Biochemist: A loop phenylalanine stands out at this site on the DUF192 domain-containing protein from Bacillota, the target of a 65-residue minibinder.

The target sequence is MKAVNRSKNTVLAERLILAATFRERLVGLIGTDRLERGSGLLLIPCRAVHTYFMRYAIDAVYLDGSGRVVKVIDTMLPYTFGPVVKEARAVLELPAGTCRGTSTEEGDLFEFVQEVGI

The starting binder is DAYERIAELLEEFIRLLKSGKISDEDRRYAIEFIAMLLEELDEEDGEEAAELKRFILDNITFVQI

This is the structural model for those sequences.
Amino acid sequence: MKAVNRSKNTVLAERLILAATFRERLVGLIGTDRLERGSGLLLIPCRAVHTYFMRYAIDAVYLDGSGRVVKVIDTMLPYTFGPVVKEARAVLELPAGTCRGTSTEEGDLFEFVQEVGI
Amino acid sequence: DAYERIAELLEEFIRLLKSGKISDEDRRYAIEFIAMLLEELDEEDGEEAAELKRFILDNITFVQI
């Protein structure tokens, strides 16, 4: 599954992992050594993130139910809490610097493109 | 394994709230995050979810007052 910013015509992730269960969403990327360029984690449903016990920084993109960006956290350091955003319905976790490199900002419209296969 | 990681995470959150060594902003975010977790745990079935909810409620009740 890919994450595409339609407002900027950029690809933020080519290989998304979906975290849909409560445990998957809360654990997130804990225990991993890195998030590779082109990879990402989509937390859905989700209104907030944390980076406790993480080994590296990430970018976080909060999205509403339409896929519109309602908040961007550029380079979220380990051991940090993000805000709870009531309008958010999903959070996309990406390698640090991805949002800056794609000029991703609040108000942008994202689309998630499913690839063939399970 | 995922349960152990979640338990460690919650213990650290509670420890930070009890310590008083975090900024007012970080404290507010942590409290809001934990409130969100409690809402989601109400929707989860199973003994592990019940244990996590009990742990949070027991510790949060004594941290603020």
């Amino acid at each position: 599954m890919k994450a595409v910013n339609r407002s900027k015509n950029t690809v933020l992730a080519e290989r998304l992992i979906l975290a849909a269960t409560f445990r998957e969403r809360l654990v997130g990327l804990i225990g991993t050594d890195r998030l590779e360029r082109g990879s990402g984690l989509l937390l859905i449903p989700c209104r907030a993130v944390h980076t406790y016990f993480m080994r590296y920084a990430i970018d976080a993109v909060y999205l509403d139910g339409s896929g519109r960006v309602v908040k961007v956290i550029d380079t979220m350091l380990p051991y940090t809490f993000g805000p709870v955003v009531k309008e958010a319905r999903a959070v996309l976790e990406l390698p640090a610097g991805t949002c800056r490199g794609t000029s991703t900002e609040e108000g942008d419209l994202f689309e998630f493109v499913q690839e063939v296969g399970i | 394994d995922a349960y152990e990681r979640i338990a460690e995470l919650l213990e650290e959150f509670i420890r930070l709230l009890k310590s008083g060594k975090i900024s007012d902003e970080d404290r507010r975010y942590a409290i809001e995050f934990i409130a969100m977790l409690l809402e989601e745990l109400d929707e989860e079935d199973g003994e592990e979810a019940a244990e996590l909810k009990r742990f949070i409620l027991d510790n949060i009740t004594f941290v603020q007052i």

Structural biologist: Every structure and outcome here is computed, with binding effects predicted from modelled interfaces rather than measured.

Biochemist: What does F13W do in the binder's first helix?

Structural biologist: It is expected to enhance affinity. The starting design has no reliable placement, whereas Trp13 settles against target Leu26, His50, Tyr52 and Phe81. Its larger ring probably suits this aromatic patch. This candidate becomes the parent.

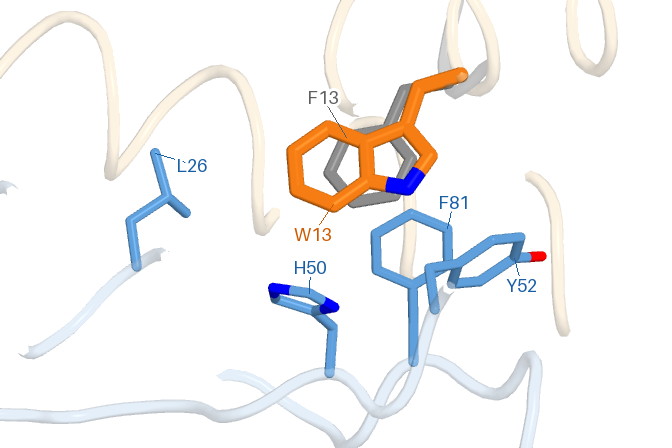
F13W beside target Leu26, His50, Tyr52 and Phe81, with the old side chain gray, the new one orange and target residues blue. In every panel, a dashed line is a polar contact in that particular model; the text counts only contacts that most of the models share.

Biochemist: And F33I, in the second helix?

Structural biologist: The predicted effect is negative. Phe33 touches target Leu26, Ala48, Val49, His50 and Phe81; isoleucine keeps only Phe81, apparently lacking the ring's reach.

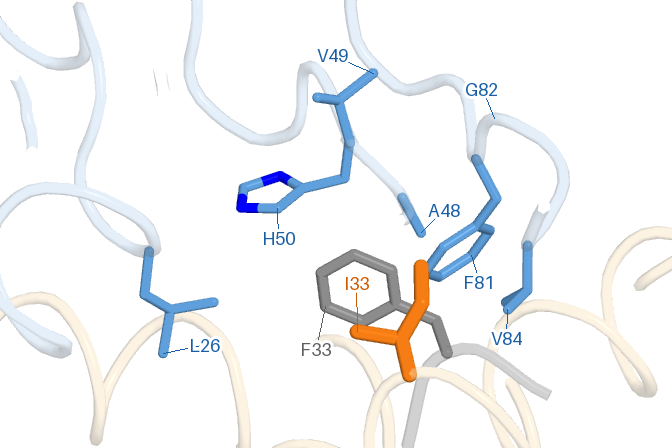
F33I with target Leu26, Ala48, Val49, His50 and Phe81.

Biochemist: What about E8L, L16D and E40Q together?

Structural biologist: They are strongly disfavored by the calculation. In the parent, Glu8 grazes target Phe53, Leu16 rests on target Tyr52, and Glu40 forms a salt bridge with target Arg25. The candidate has no dependable pose. Charging a hydrophobic contact or neutralizing the bridge could each hurt, but the mutations cannot be separated.

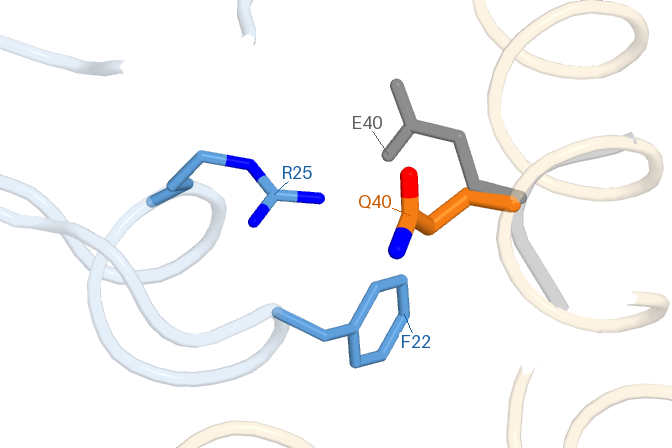
E40Q near target Phe22 and Arg25, with the candidate laid onto the parent's pose.

Biochemist: How does L41K fare in the second helix?

Structural biologist: It is predicted to bind more weakly. Leu41 lies against target Phe22, while lysine finds no lasting partner. Binder Asp45 and Ala49 now meet that ring and Glu44 leaves it, which seemingly cannot replace the hydrophobic leucine.

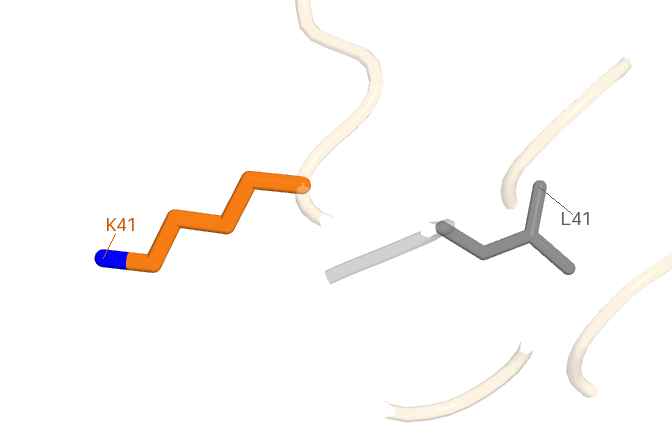
L41K, with the parent laid onto the new pose and no target residue close enough to draw.

Biochemist: And L9Y, in the first helix?

Structural biologist: That is expected to reduce affinity. Leu9 nestles among target Leu26, Ile30, His50, Tyr52 and Phe53. Tyrosine hydrogen-bonds to the Leu26 backbone but packs only against His50 and Phe53. Binder Ile6 trades target Arg23 for Phe22, and binder Arg5 and Phe33 also lose contacts, suggesting that the ring displaces its neighbors.

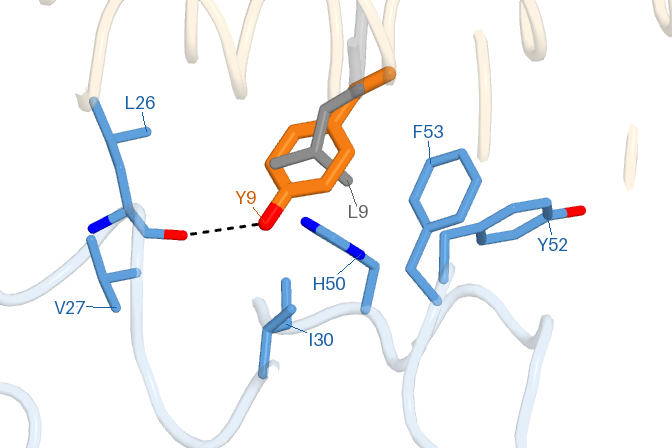
L9Y among target Leu26, Ile30, His50, Tyr52 and Phe53.

Biochemist: What happens with A30V in the second helix?

Structural biologist: The calculation disfavors it. Both side chains touch target Phe81, so the contacts leave the result unexplained.

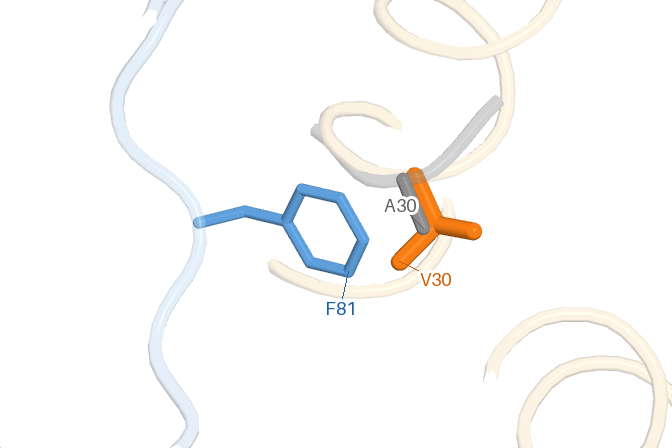
A30V beside target Phe81.

Biochemist: And D26Q, a turn earlier?

Structural biologist: This candidate is predicted to bind far more tightly. Binder Asp26 only brushes target Phe81; glutamine lies against Thr80 and Phe81 and hydrogen-bonds to the Phe81 backbone. A longer, neutral side chain that can donate a hydrogen bond plausibly suits this loop. The new parent carries F13W and D26Q.

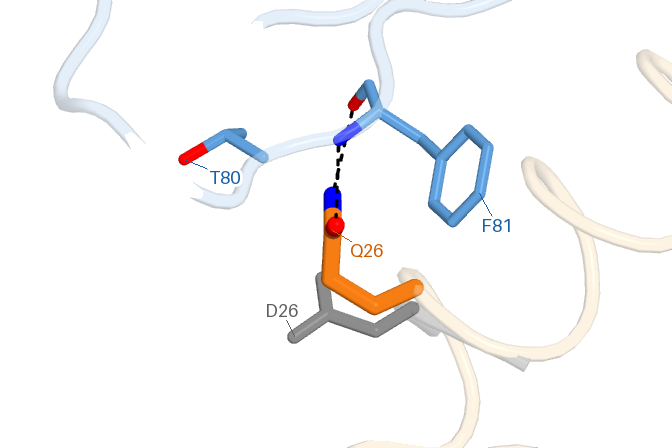
D26Q with target Thr80 and Phe81.

Biochemist: What does M36L do, further along that helix?

Structural biologist: Predicted affinity is essentially unchanged. Leucine keeps methionine's contacts with target Arg47 and Val84 and loses Ala48, apparently at little cost. The parent keeps Met36.

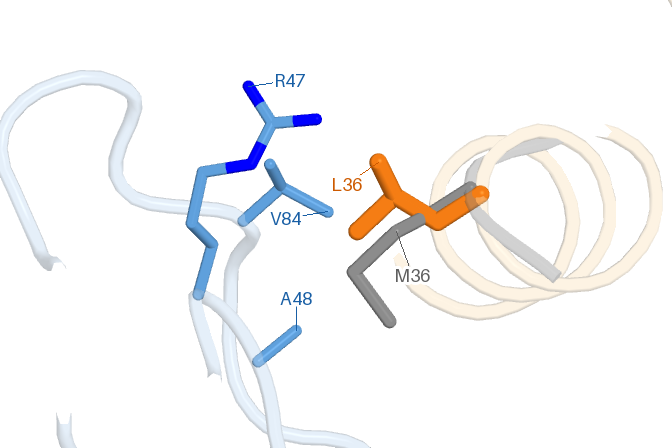
M36L with target Arg47, Ala48 and Val84.

Biochemist: And A2M, at the start of the first helix?

Structural biologist: The predicted effect is neutral. Alanine touches target Arg23, and methionine adds Glu24 and Val27. Extra contact at the helix tip seems to matter little, and Ala2 stays.

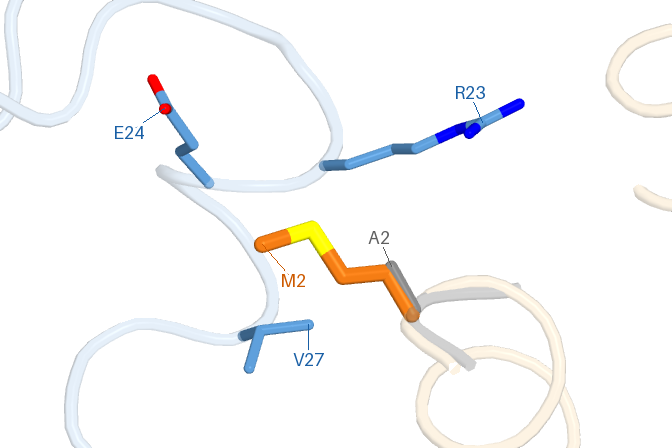
A2M with target Arg23, Glu24 and Val27.

Biochemist: How about I6W, a turn further in?

Structural biologist: It is expected to reduce affinity sharply. Ile6 fits against target Phe22, Arg23 and Leu26, while tryptophan retains only Leu26. Binder Glu8 gains target Phe53, but binder Arg5, Leu9 and Phe33 lose contact with target Val27, Ile30 and Leu26, respectively. The ring is probably too bulky.

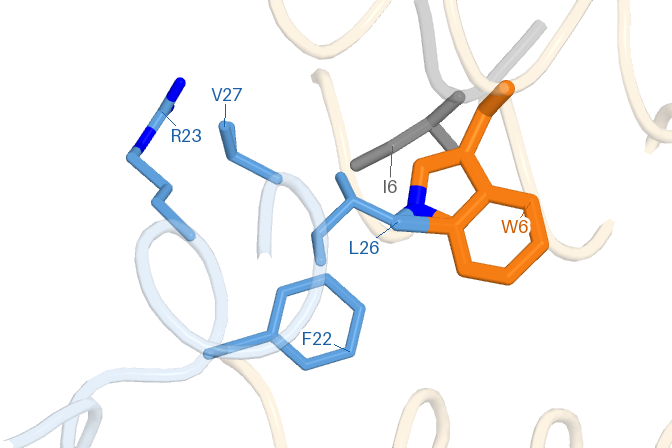
I6W with target Phe22, Arg23, Leu26 and Val27.

Biochemist: What does F33I do with Gln26 now in the binder?

Structural biologist: The predicted effect is strongly negative. Phe33 spans target Leu26, Ala48, Val49, His50 and Phe81, but with isoleucine the binder has no trustworthy placement. Gln26 evidently cannot compensate for the missing ring.

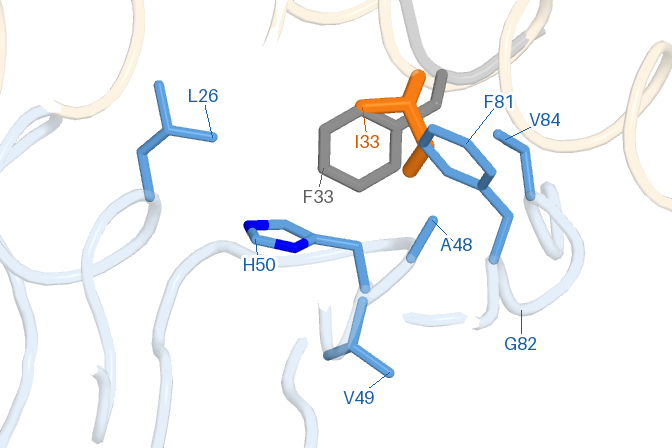
F33I near target Leu26, His50 and Phe81, with the candidate laid onto the parent's pose.

Biochemist: And E48V, in the third helix?

Structural biologist: The calculation shows little preference. Glu48 forms a salt bridge with target Arg23, and valine makes no persistent contact. That bridge appears dispensable, though the parent retains it.

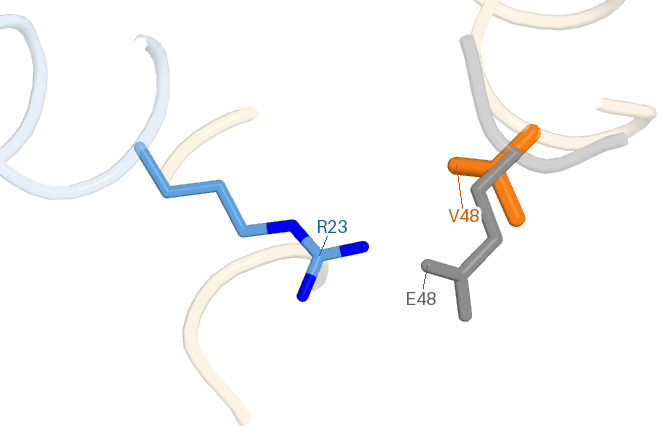
E48V near target Arg23.

Biochemist: How does A30V fare in this parent?

Structural biologist: Weaker binding is predicted again. Valine touches target Phe81 just as alanine does. Crowding or valine's poorer helix propensity might be responsible, but the contacts cannot say.

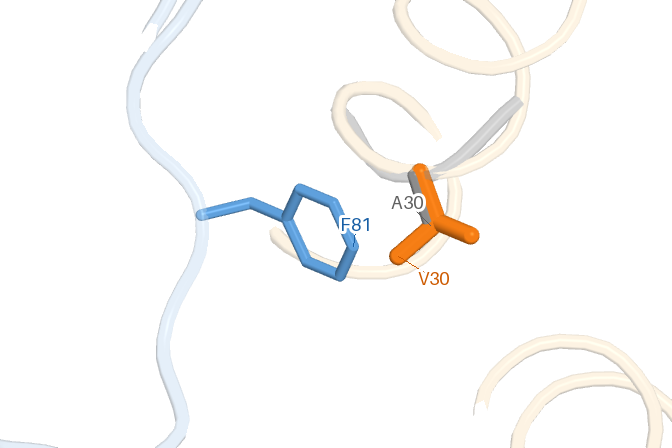
A30V next to target Phe81.

Biochemist: What about F33Y?

Structural biologist: It is expected to leave affinity about the same. Tyrosine preserves all of phenylalanine's contacts, and binder Leu9 gains one with target Leu26. Set beside isoleucine, this suggests the aromatic ring is what matters. Phe33 stays.

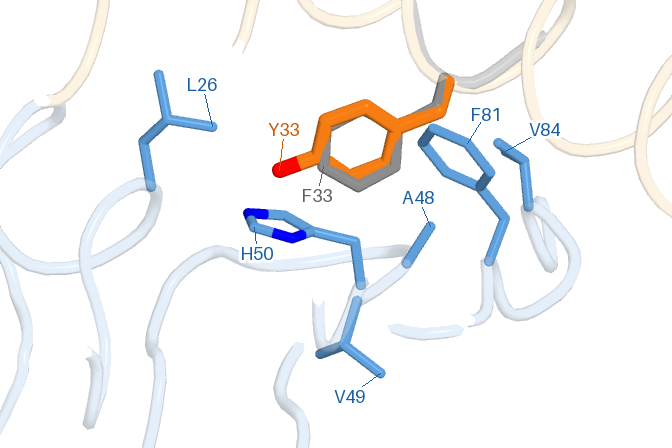
F33Y with target Leu26, Ala48, Val49, His50 and Phe81.

Biochemist: And A2L, L16F and F33T combined?

Structural biologist: The candidate is predicted to bind much more weakly. In the parent, Ala2 touches target Arg23, Leu16 touches target Tyr52, and Phe33 covers the patch around target His50; now no convincing pose emerges. Losing the ring at 33 is a likely cause, though this combination cannot isolate it.

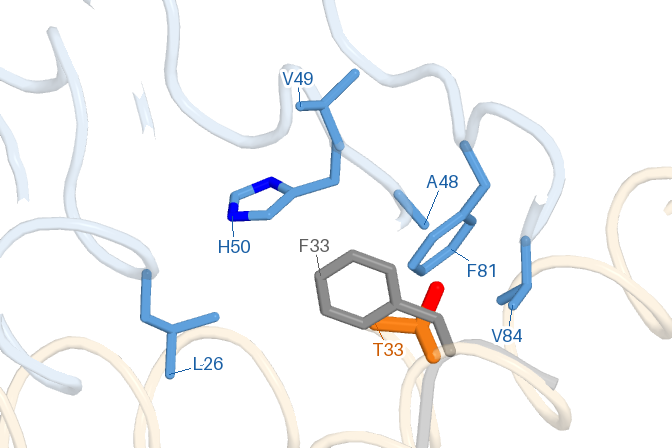
F33T near target Leu26, His50 and Phe81, with the candidate laid onto the parent's pose.

Biochemist: What about R5T and E8A in the first helix, with G46D in a loop?

Structural biologist: Together they are favored by the calculation. Thr5 keeps arginine's contacts with target Val27 and Ile30. Ala8 sits against target Phe53, which glutamate only skimmed. Asp46 forms a salt bridge with target Arg23, where glycine had no stable contact. Binder Ile6 also gains target Val27, while binder Tyr3 leaves Arg23. Closer packing and charge pairing may both help, but no single mutation can take the credit. All three are kept.

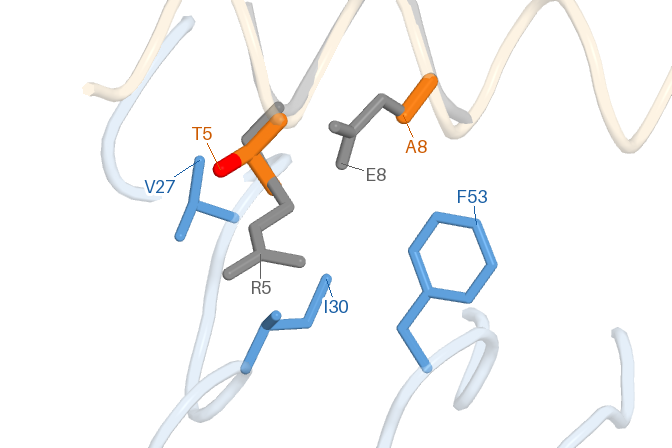
R5T and E8A with target Val27, Ile30 and Phe53.

Biochemist: Which design is best overall?

Structural biologist: That last candidate, carrying R5T, E8A, F13W, D26Q and G46D. It has a confidently modelled interface and is predicted to bind far more tightly than the start.

Its sequence is DAYETIAALLEEWIRLLKSGKISDEQRRYAIEFIAMLLEELDEEDDEEAAELKRFILDNITFVQI

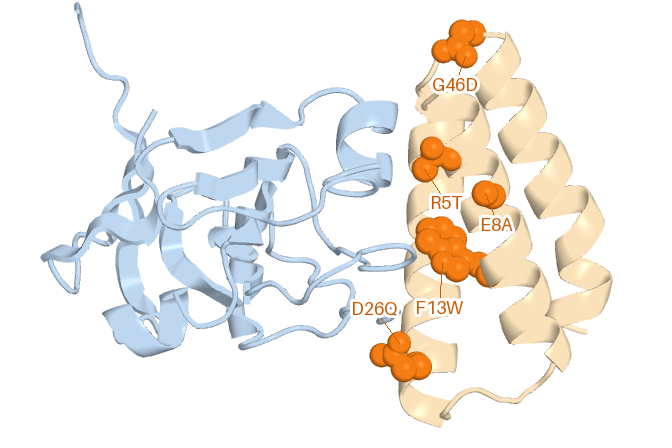
The final complex, with the target pale blue, the binder pale orange and side chains that differ from the start as orange spheres.

Biochemist: So what does this target want from a binder?

Structural biologist: The predictions favor aromatic rings against target His50 and Phe81: tryptophan at binder position 13, and phenylalanine or tyrosine at 33. They favor glutamine at 26 to reach the Phe81 backbone, with alanine nearby at 30. Aliphatic Ile6, Leu9 and Leu41 suit the hydrophobic surface running from target Phe22 to Phe53.

Binder Glu39, Glu40 and Asp46 pair with target Arg47, Arg25 and Arg23, respectively, although their individual worth is unresolved. Binder positions 2, 36 and 48 tolerate the single changes tried. The predictions argue against bulky rings at 6 or 9, valine at 30, lysine at 41, and giving up the ring at 33.